# Substitutions in a nanobody against an acylphosphatase

The target, an acylphosphatase from Methanoregulaceae: MKKVLVRVRGRVQGVGFRYFVRDAAMIHGVTGWVKNNPDGSVSVAASGEEGILRDFLQDLWAKDDPIIRVNAMHTEWHDADNPGEGFEIRR

The starting nanobody (VHH): QLQLVESGGGLVQAGGSMRLSCAASRNPFLRLAGWHRQAPGKQRELVAKIFGSTTKYADSVKGRFTISRDNTKNTVYLQMNSLKVEDTAVYYCAATVRGEPEDYWGQGTQVTVSS

The site centers on a target helix running through Tyr19, Phe20, Arg22, Asp23, Ala24, Met26, Ile27 and His28. Nearby lie the target's Asp59, a loop at Val15 and Gly16, and another from Asp64 to Ile68. All three nanobody CDRs reach this surface. Numbering is sequential along each chain and follows no antibody scheme.

Every structure here is a model, and every binding outcome is predicted from it rather than measured. Each variant is made from, and compared with, the best design so far, called the reference.

## Asp103→Phe

The nanobody's Asp103, in CDR3, has no steady contact with the target. With phenylalanine there, computed binding goes up, and this variant becomes the reference. The ring lies against target Met26, and the added hydrophobic contact probably outweighs what is lost elsewhere: nanobody Phe29 leaves target Asp64, and nanobody Thr54 leaves target His28.

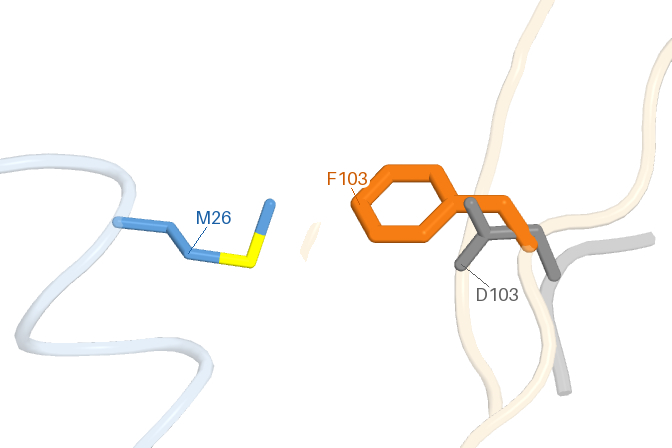
Asp103→Phe beside target Met26, with the old side chain gray, the new one orange and target residues blue. The close-ups each come from a single predicted structure, whose polar contacts are dashed; the description keeps to bonds found in a majority of the models.

## Gly99→Phe

Gly99 in CDR3 only grazes target Tyr19. Phenylalanine leaves computed binding about level, so the reference stands. The ring reaches target Val15 and Gly16, and nanobody Thr54 regains target His28, but nanobody Thr96 loses its packing against target Asp23. The gains and the loss may cancel.

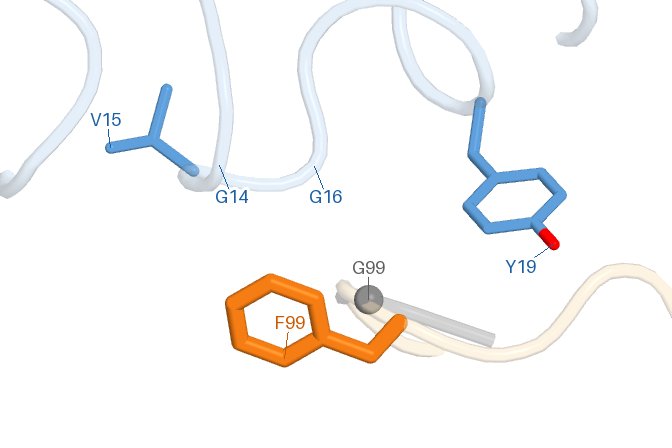
Gly99→Phe with target Gly14, Val15, Gly16 and Tyr19.

## Leu32→His

Histidine replaces CDR1's Leu32, which rests against target Asp23, Met26 and Ile27. Computed binding goes down sharply, and leucine stays. The model finds no reliable placement for the nanobody, plausibly because a rigid, polar ring suits the methionine and isoleucine surface poorly.

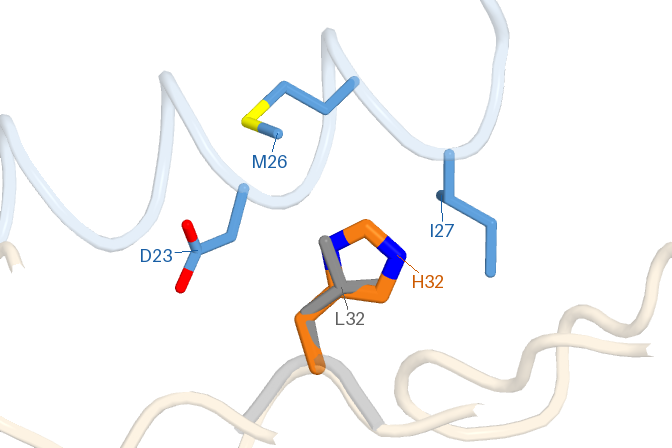
Leu32→His with target Asp23, Met26 and Ile27.

## Phe51→Tyr

Phe51 in CDR2 sits among target Phe20, Asp23, Ala24, Ile27 and Asp59, and tyrosine adds a hydroxyl to its ring. The result is a large drop in computed binding, so the reference is unchanged. No dependable pose emerges. The site may have neither room nor a hydrogen-bond partner for the hydroxyl.

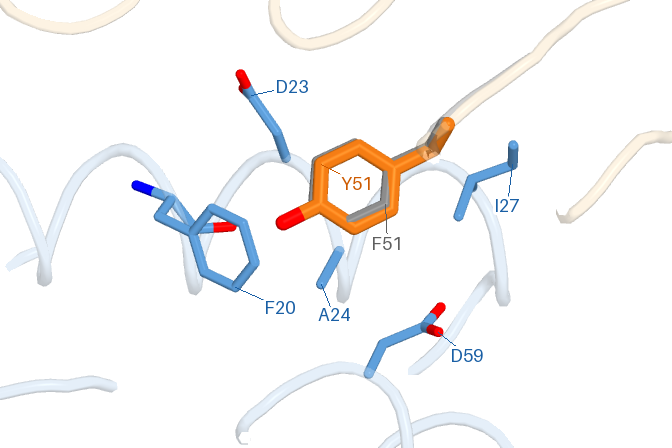
Phe51→Tyr laid onto the earlier design's pose, with target Phe20, Asp23, Ala24, Ile27 and Asp59.

## Lys49→Ile

CDR2's Lys49 lies along target Ile27 and hydrogen-bonds to the backbone of target Met26. When it becomes isoleucine, computed binding goes down, and lysine is kept. Isoleucine preserves the Ile27 contact but has no side-chain donor, so the missing hydrogen bond is the likely cost.

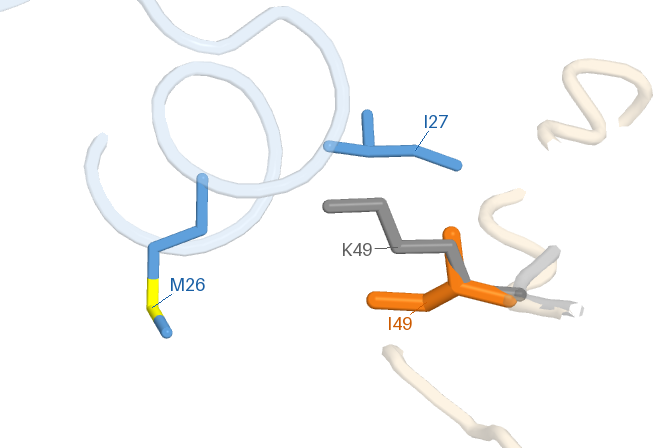
Lys49→Ile with target Met26 and Ile27.

## Phe29→Ile

In the reference, Phe29 of CDR1 leans on target Pro66. Isoleucine sends computed binding up and joins Phe103 in the new reference. It touches the same proline, so the contacts do not explain the gain. A smaller aliphatic group may simply sit more easily against this loop.

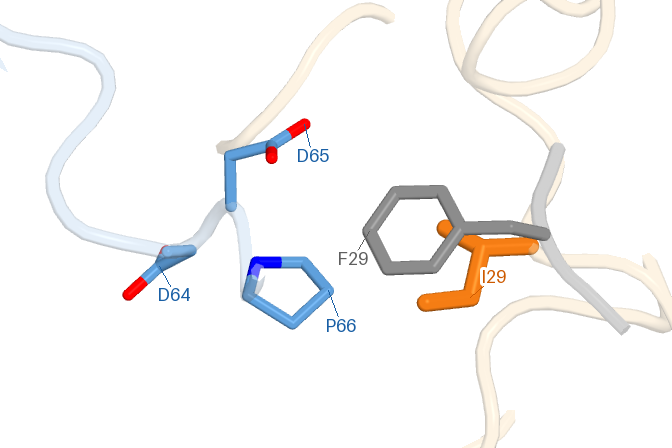
Phe29→Ile near target Asp64, Asp65 and Pro66.

## Gly99→Arg

Arginine replaces CDR3's Gly99, which now brushes target Gly16 and Tyr19. Computed binding hardly moves, and glycine remains. Arg99 hydrogen-bonds to the target's Val15 backbone, forms a salt bridge with its Asp65 and touches its Ile67. Nanobody Arg98 also gains a bridge to target Asp65 and a hydrogen bond to the target's Asp64 backbone. Such polar contacts may only repay the cost of ordering and desolvating long side chains.

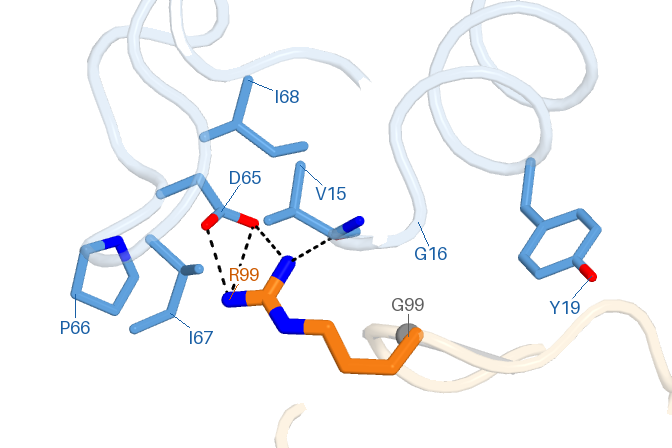
Gly99→Arg with target Val15, Gly16, Tyr19 and Asp65 through Ile68.

## Phe51→Ile

This variant puts isoleucine in place of the CDR2 ring that contacts target Phe20, Asp23, Ala24, Ile27 and Asp59. Computed binding falls steeply, and the substitution is dropped. The complex cannot be modeled with confidence. Hydrophobicity alone seems insufficient here, perhaps because a short, branched side chain cannot fill the space of a flat ring.

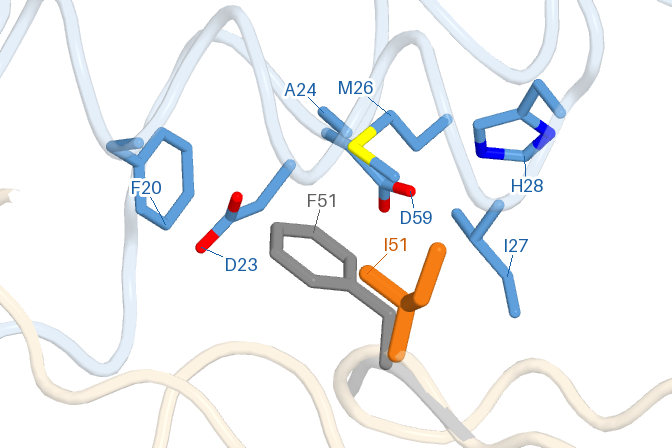
Phe51→Ile laid onto the earlier design's pose, with target residues including Phe20, Ala24, Ile27 and Asp59.

## Arg98→Glu

Arg98 in CDR3 lies against target Asp65 and Pro66, and glutamate reverses its charge. Computed binding goes down, so arginine stays. The new carboxylate sits close to target Asp65, making repulsion the likely cause.

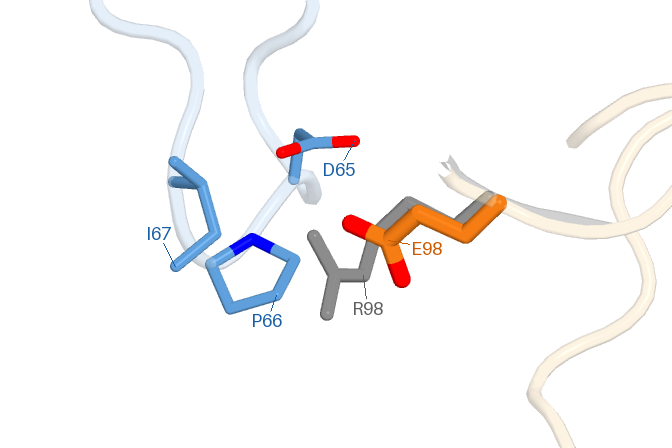
Arg98→Glu with target Asp65, Pro66 and Ile67.

## Glu100→Ile

CDR3's Glu100 makes only glancing contact with target Tyr19 and Arg22. Isoleucine lowers computed binding and is not kept. It finds no steady partner, and although nanobody Arg31 no longer crowds the like charge of target Arg22, the contacts do not account for the decline. An exposed hydrophobic group might unsettle the loop.

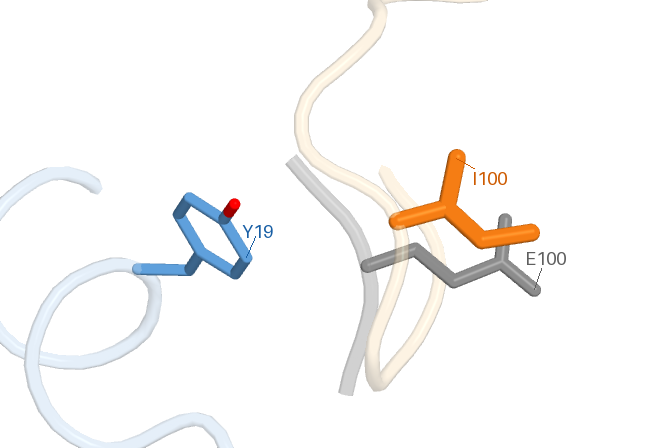
Glu100→Ile near target Tyr19.

## Phe51→Lys

Lysine takes the place of CDR2's Phe51, amid target Phe20, Asp23, Ala24, Ile27 and Asp59. Computed binding goes far down, leaving the reference as it is. There is no trustworthy pose to inspect. Despite the nearby aspartates, a flexible, charged chain is probably a poor substitute for a ring against these nonpolar side chains.

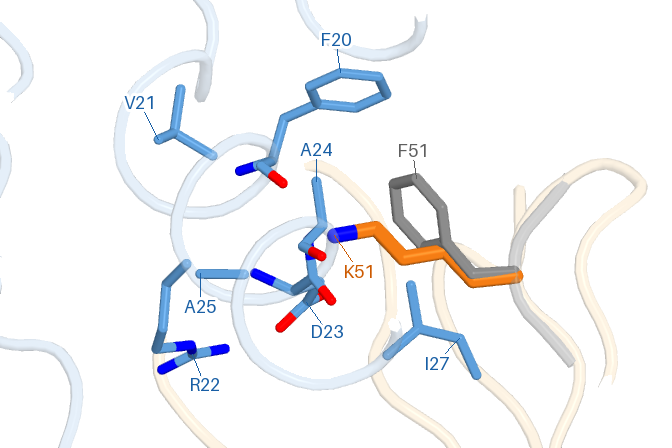
Phe51→Lys laid onto the earlier design's pose, with target Phe20 through Ala25 and Ile27.

## Arg31→Gly

Arg31 in CDR1 contacts target Tyr19, Phe20 and Asp23, forming a salt bridge with the aspartate while lying near the positive charge of target Arg22. Cutting it back to glycine leaves computed binding about the same, and the reference holds.

Gly31 just skims target Asp23. Nanobody Arg98 gains a hydrogen bond to the target's Val15 backbone and a salt bridge with its Asp65, but leaves its Pro66. The backbone of nanobody Glu100 bonds to target Arg22, while nanobody Phe51 loses target Asp59. The even trade suggests that Arg31 costs about as much as it contributes.

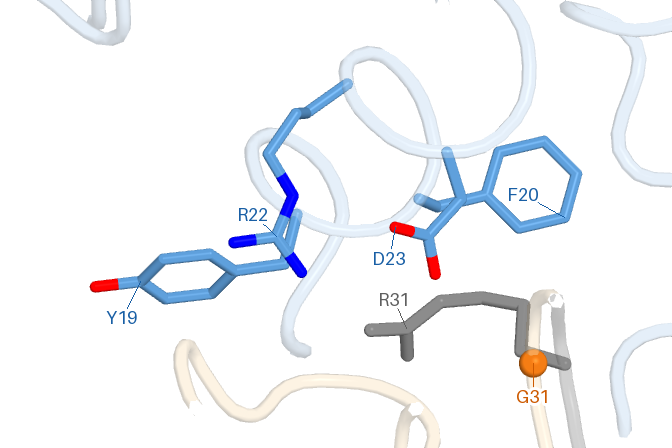
Arg31→Gly with target Tyr19, Phe20, Arg22 and Asp23.

## Lys56→Tyr

Lys56 of CDR2 runs alongside target Ile27. With tyrosine, computed binding drops a long way, so lysine is retained. The ring scarcely reaches Ile27. Meanwhile nanobody Arg31 moves away from target Tyr19 and Arg22 and switches its salt bridge from target Asp23 to Asp65. The bulky ring may shift how the nanobody sits, though these changes only partly explain so large a loss.

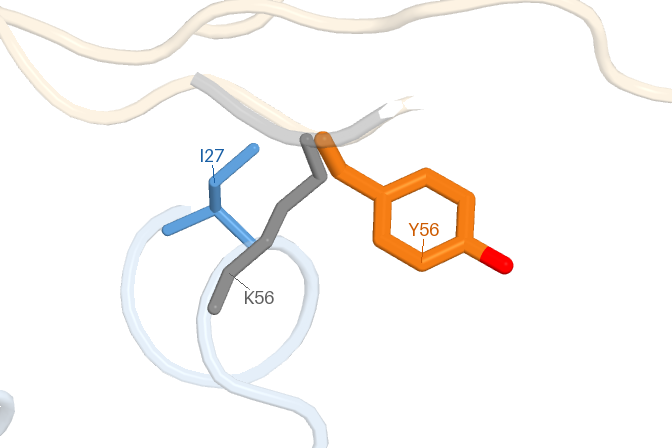
Lys56→Tyr beside target Ile27.

## Arg98→Thr

Threonine replaces CDR3's Arg98, next to target Asp65 and Pro66. Computed binding is essentially unchanged, and arginine carries on in the reference. Thr98 makes only faint contact with Asp65. Set beside the glutamate variant, this suggests that avoiding negative charge matters more here than supplying positive charge, at least in this background.

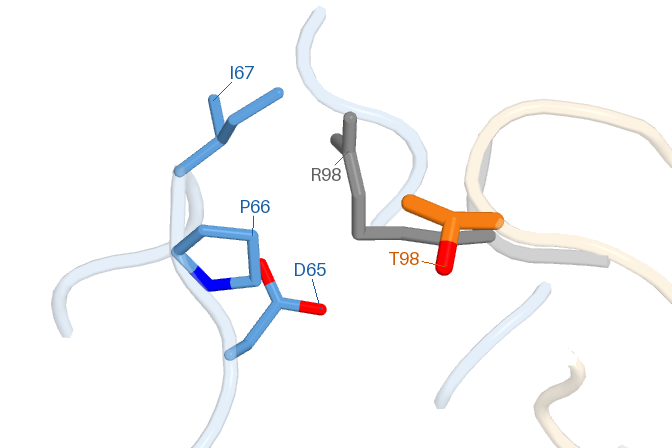
Arg98→Thr with target Asp65, Pro66 and Ile67.

## Leu32→Arg

CDR1's Leu32, in contact with target Asp23, Met26 and Ile27, becomes arginine. Computed binding goes down heavily, and the variant is set aside. Arg32 still touches Asp23 and Met26 and adds a salt bridge to the aspartate, but it gives up Ile27. Nanobody Lys56 also loses target Ile27, and nanobody Phe103 loses target Met26. The ion pair apparently cannot make up for the disturbed hydrophobic patch.

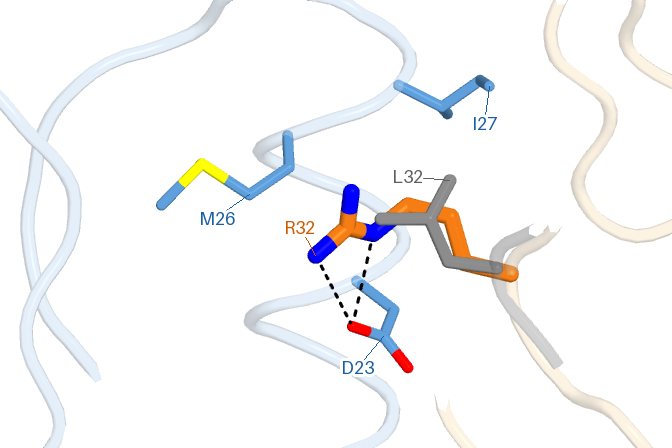
Leu32→Arg with target Asp23, Met26 and Ile27.

## Thr96→His

Thr96 in CDR3 sits against target Asp23 and hydrogen-bonds to it. Histidine brings computed binding down, so threonine stays. His96 keeps both interactions and adds target Tyr19, and the backbone of nanobody Leu32 gains a bond to target Asp23. Nanobody Arg31, however, moves off target Arg22, stops packing against target Tyr19 and Asp23, and bridges to target Asp65. The larger ring may crowd its neighbors, but the contacts give no clear cause.

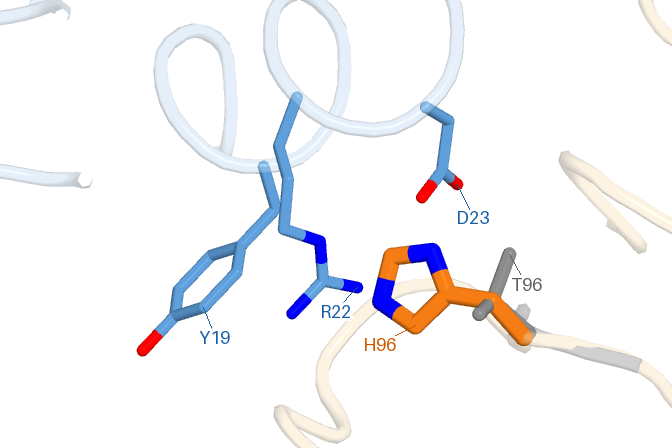
Thr96→His with target Tyr19, Arg22 and Asp23.

## Phe51→Tyr with Ile29 present

Tyrosine replaces CDR2's Phe51 in the current reference, where the ring contacts target Phe20, Asp23, Ala24, Ile27 and Asp59. Computed binding again goes down by a wide margin, and phenylalanine is kept. The pose is once more uncertain, consistent with a site that cannot accommodate the hydroxyl in either background.

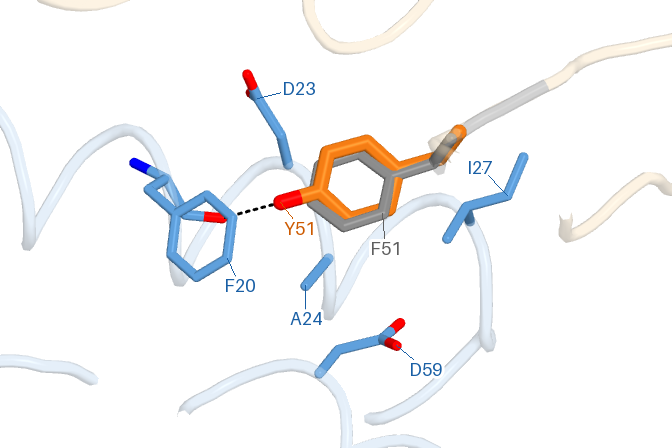
Phe51→Tyr with target Phe20, Asp23, Ala24, Ile27 and Asp59.

## Arg31→Gln

Glutamine replaces CDR1's Arg31, which touches target Tyr19 and Phe20, pairs with target Asp23 and lies close to target Arg22. Computed binding goes up, making this the new reference. Gln31 keeps the Phe20 contact and hydrogen-bonds to Asp23, while nanobody Arg98 gains a hydrogen bond to the target's Val15 backbone and a salt bridge with its Asp65.

Glycine also removes the charge and allows those Arg98 interactions, with no net gain. Glutamine's advantage is probably that it relieves the repulsion while still engaging the helix.

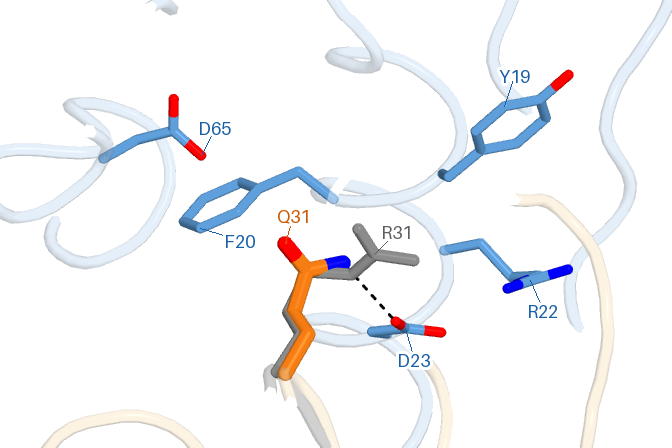
Arg31→Gln with target Tyr19, Phe20, Arg22, Asp23 and Asp65.

## Glu100→Ser

Glu100 of CDR3, lightly touching target Tyr19 and Arg22, becomes serine. Computed binding holds about steady, and the reference keeps glutamate. Serine makes the same marginal contacts, so the negative charge appears dispensable.

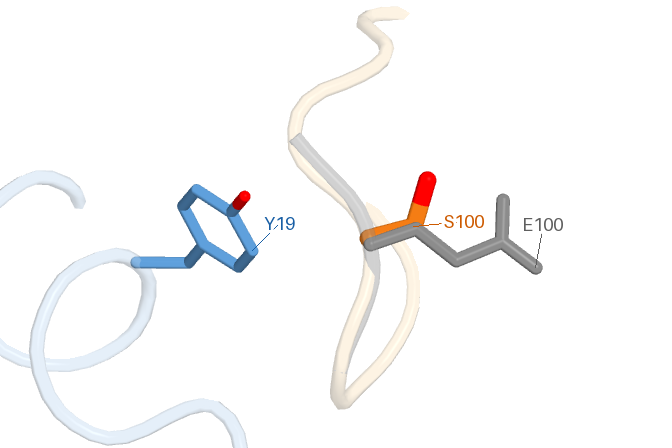
Glu100→Ser near target Tyr19.

## Phe29→Ile/Arg31→Gln/Asp103→Phe

The best design carries Phe29→Ile/Arg31→Gln/Asp103→Phe. Its computed binding is far above that of the start, and its interface is modeled with confidence.

Its sequence: QLQLVESGGGLVQAGGSMRLSCAASRNPILQLAGWHRQAPGKQRELVAKIFGSTTKYADSVKGRFTISRDNTKNTVYLQMNSLKVEDTAVYYCAATVRGEPEFYWGQGTQVTVSS

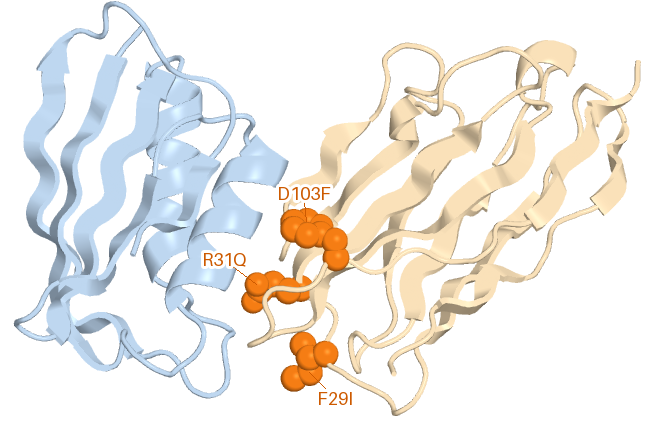
The whole final complex, with the target pale blue, the nanobody pale orange and the side chains that differ from the start as orange spheres.

## What this target wants from a binder

The predictions favor close nonpolar packing along the target helix. Nanobody Phe51 covers target Phe20, Ala24 and Ile27, and tyrosine, isoleucine and lysine are all very poor replacements. Nanobody Leu32 covers target Met26 and Ile27, where histidine and arginine are strongly disfavored, and nanobody Phe103 extends the contact over target Met26 and Arg22. The nanobody's Lys49 and Lys56 are worth keeping against target Ile27, the former also for its hydrogen bond to the target backbone.

Around target Asp23, the models prefer neutral hydrogen-bonding side chains: the compact Thr96 on the nanobody, and its Gln31, which avoids placing positive charge beside target Arg22. At the neighboring loop, they favor nanobody Ile29 over phenylalanine against target Pro66, and arginine or threonine over glutamate at nanobody position 98, beside target Asp65.

The nanobody's CDR3 tip is more permissive. Position 99 gains nothing from phenylalanine or arginine, and position 100 accepts glutamate or serine but disfavors isoleucine. Extra contacts alone do not ensure better predicted binding, and a salt bridge gained at the expense of the hydrophobic patch is a trade to avoid.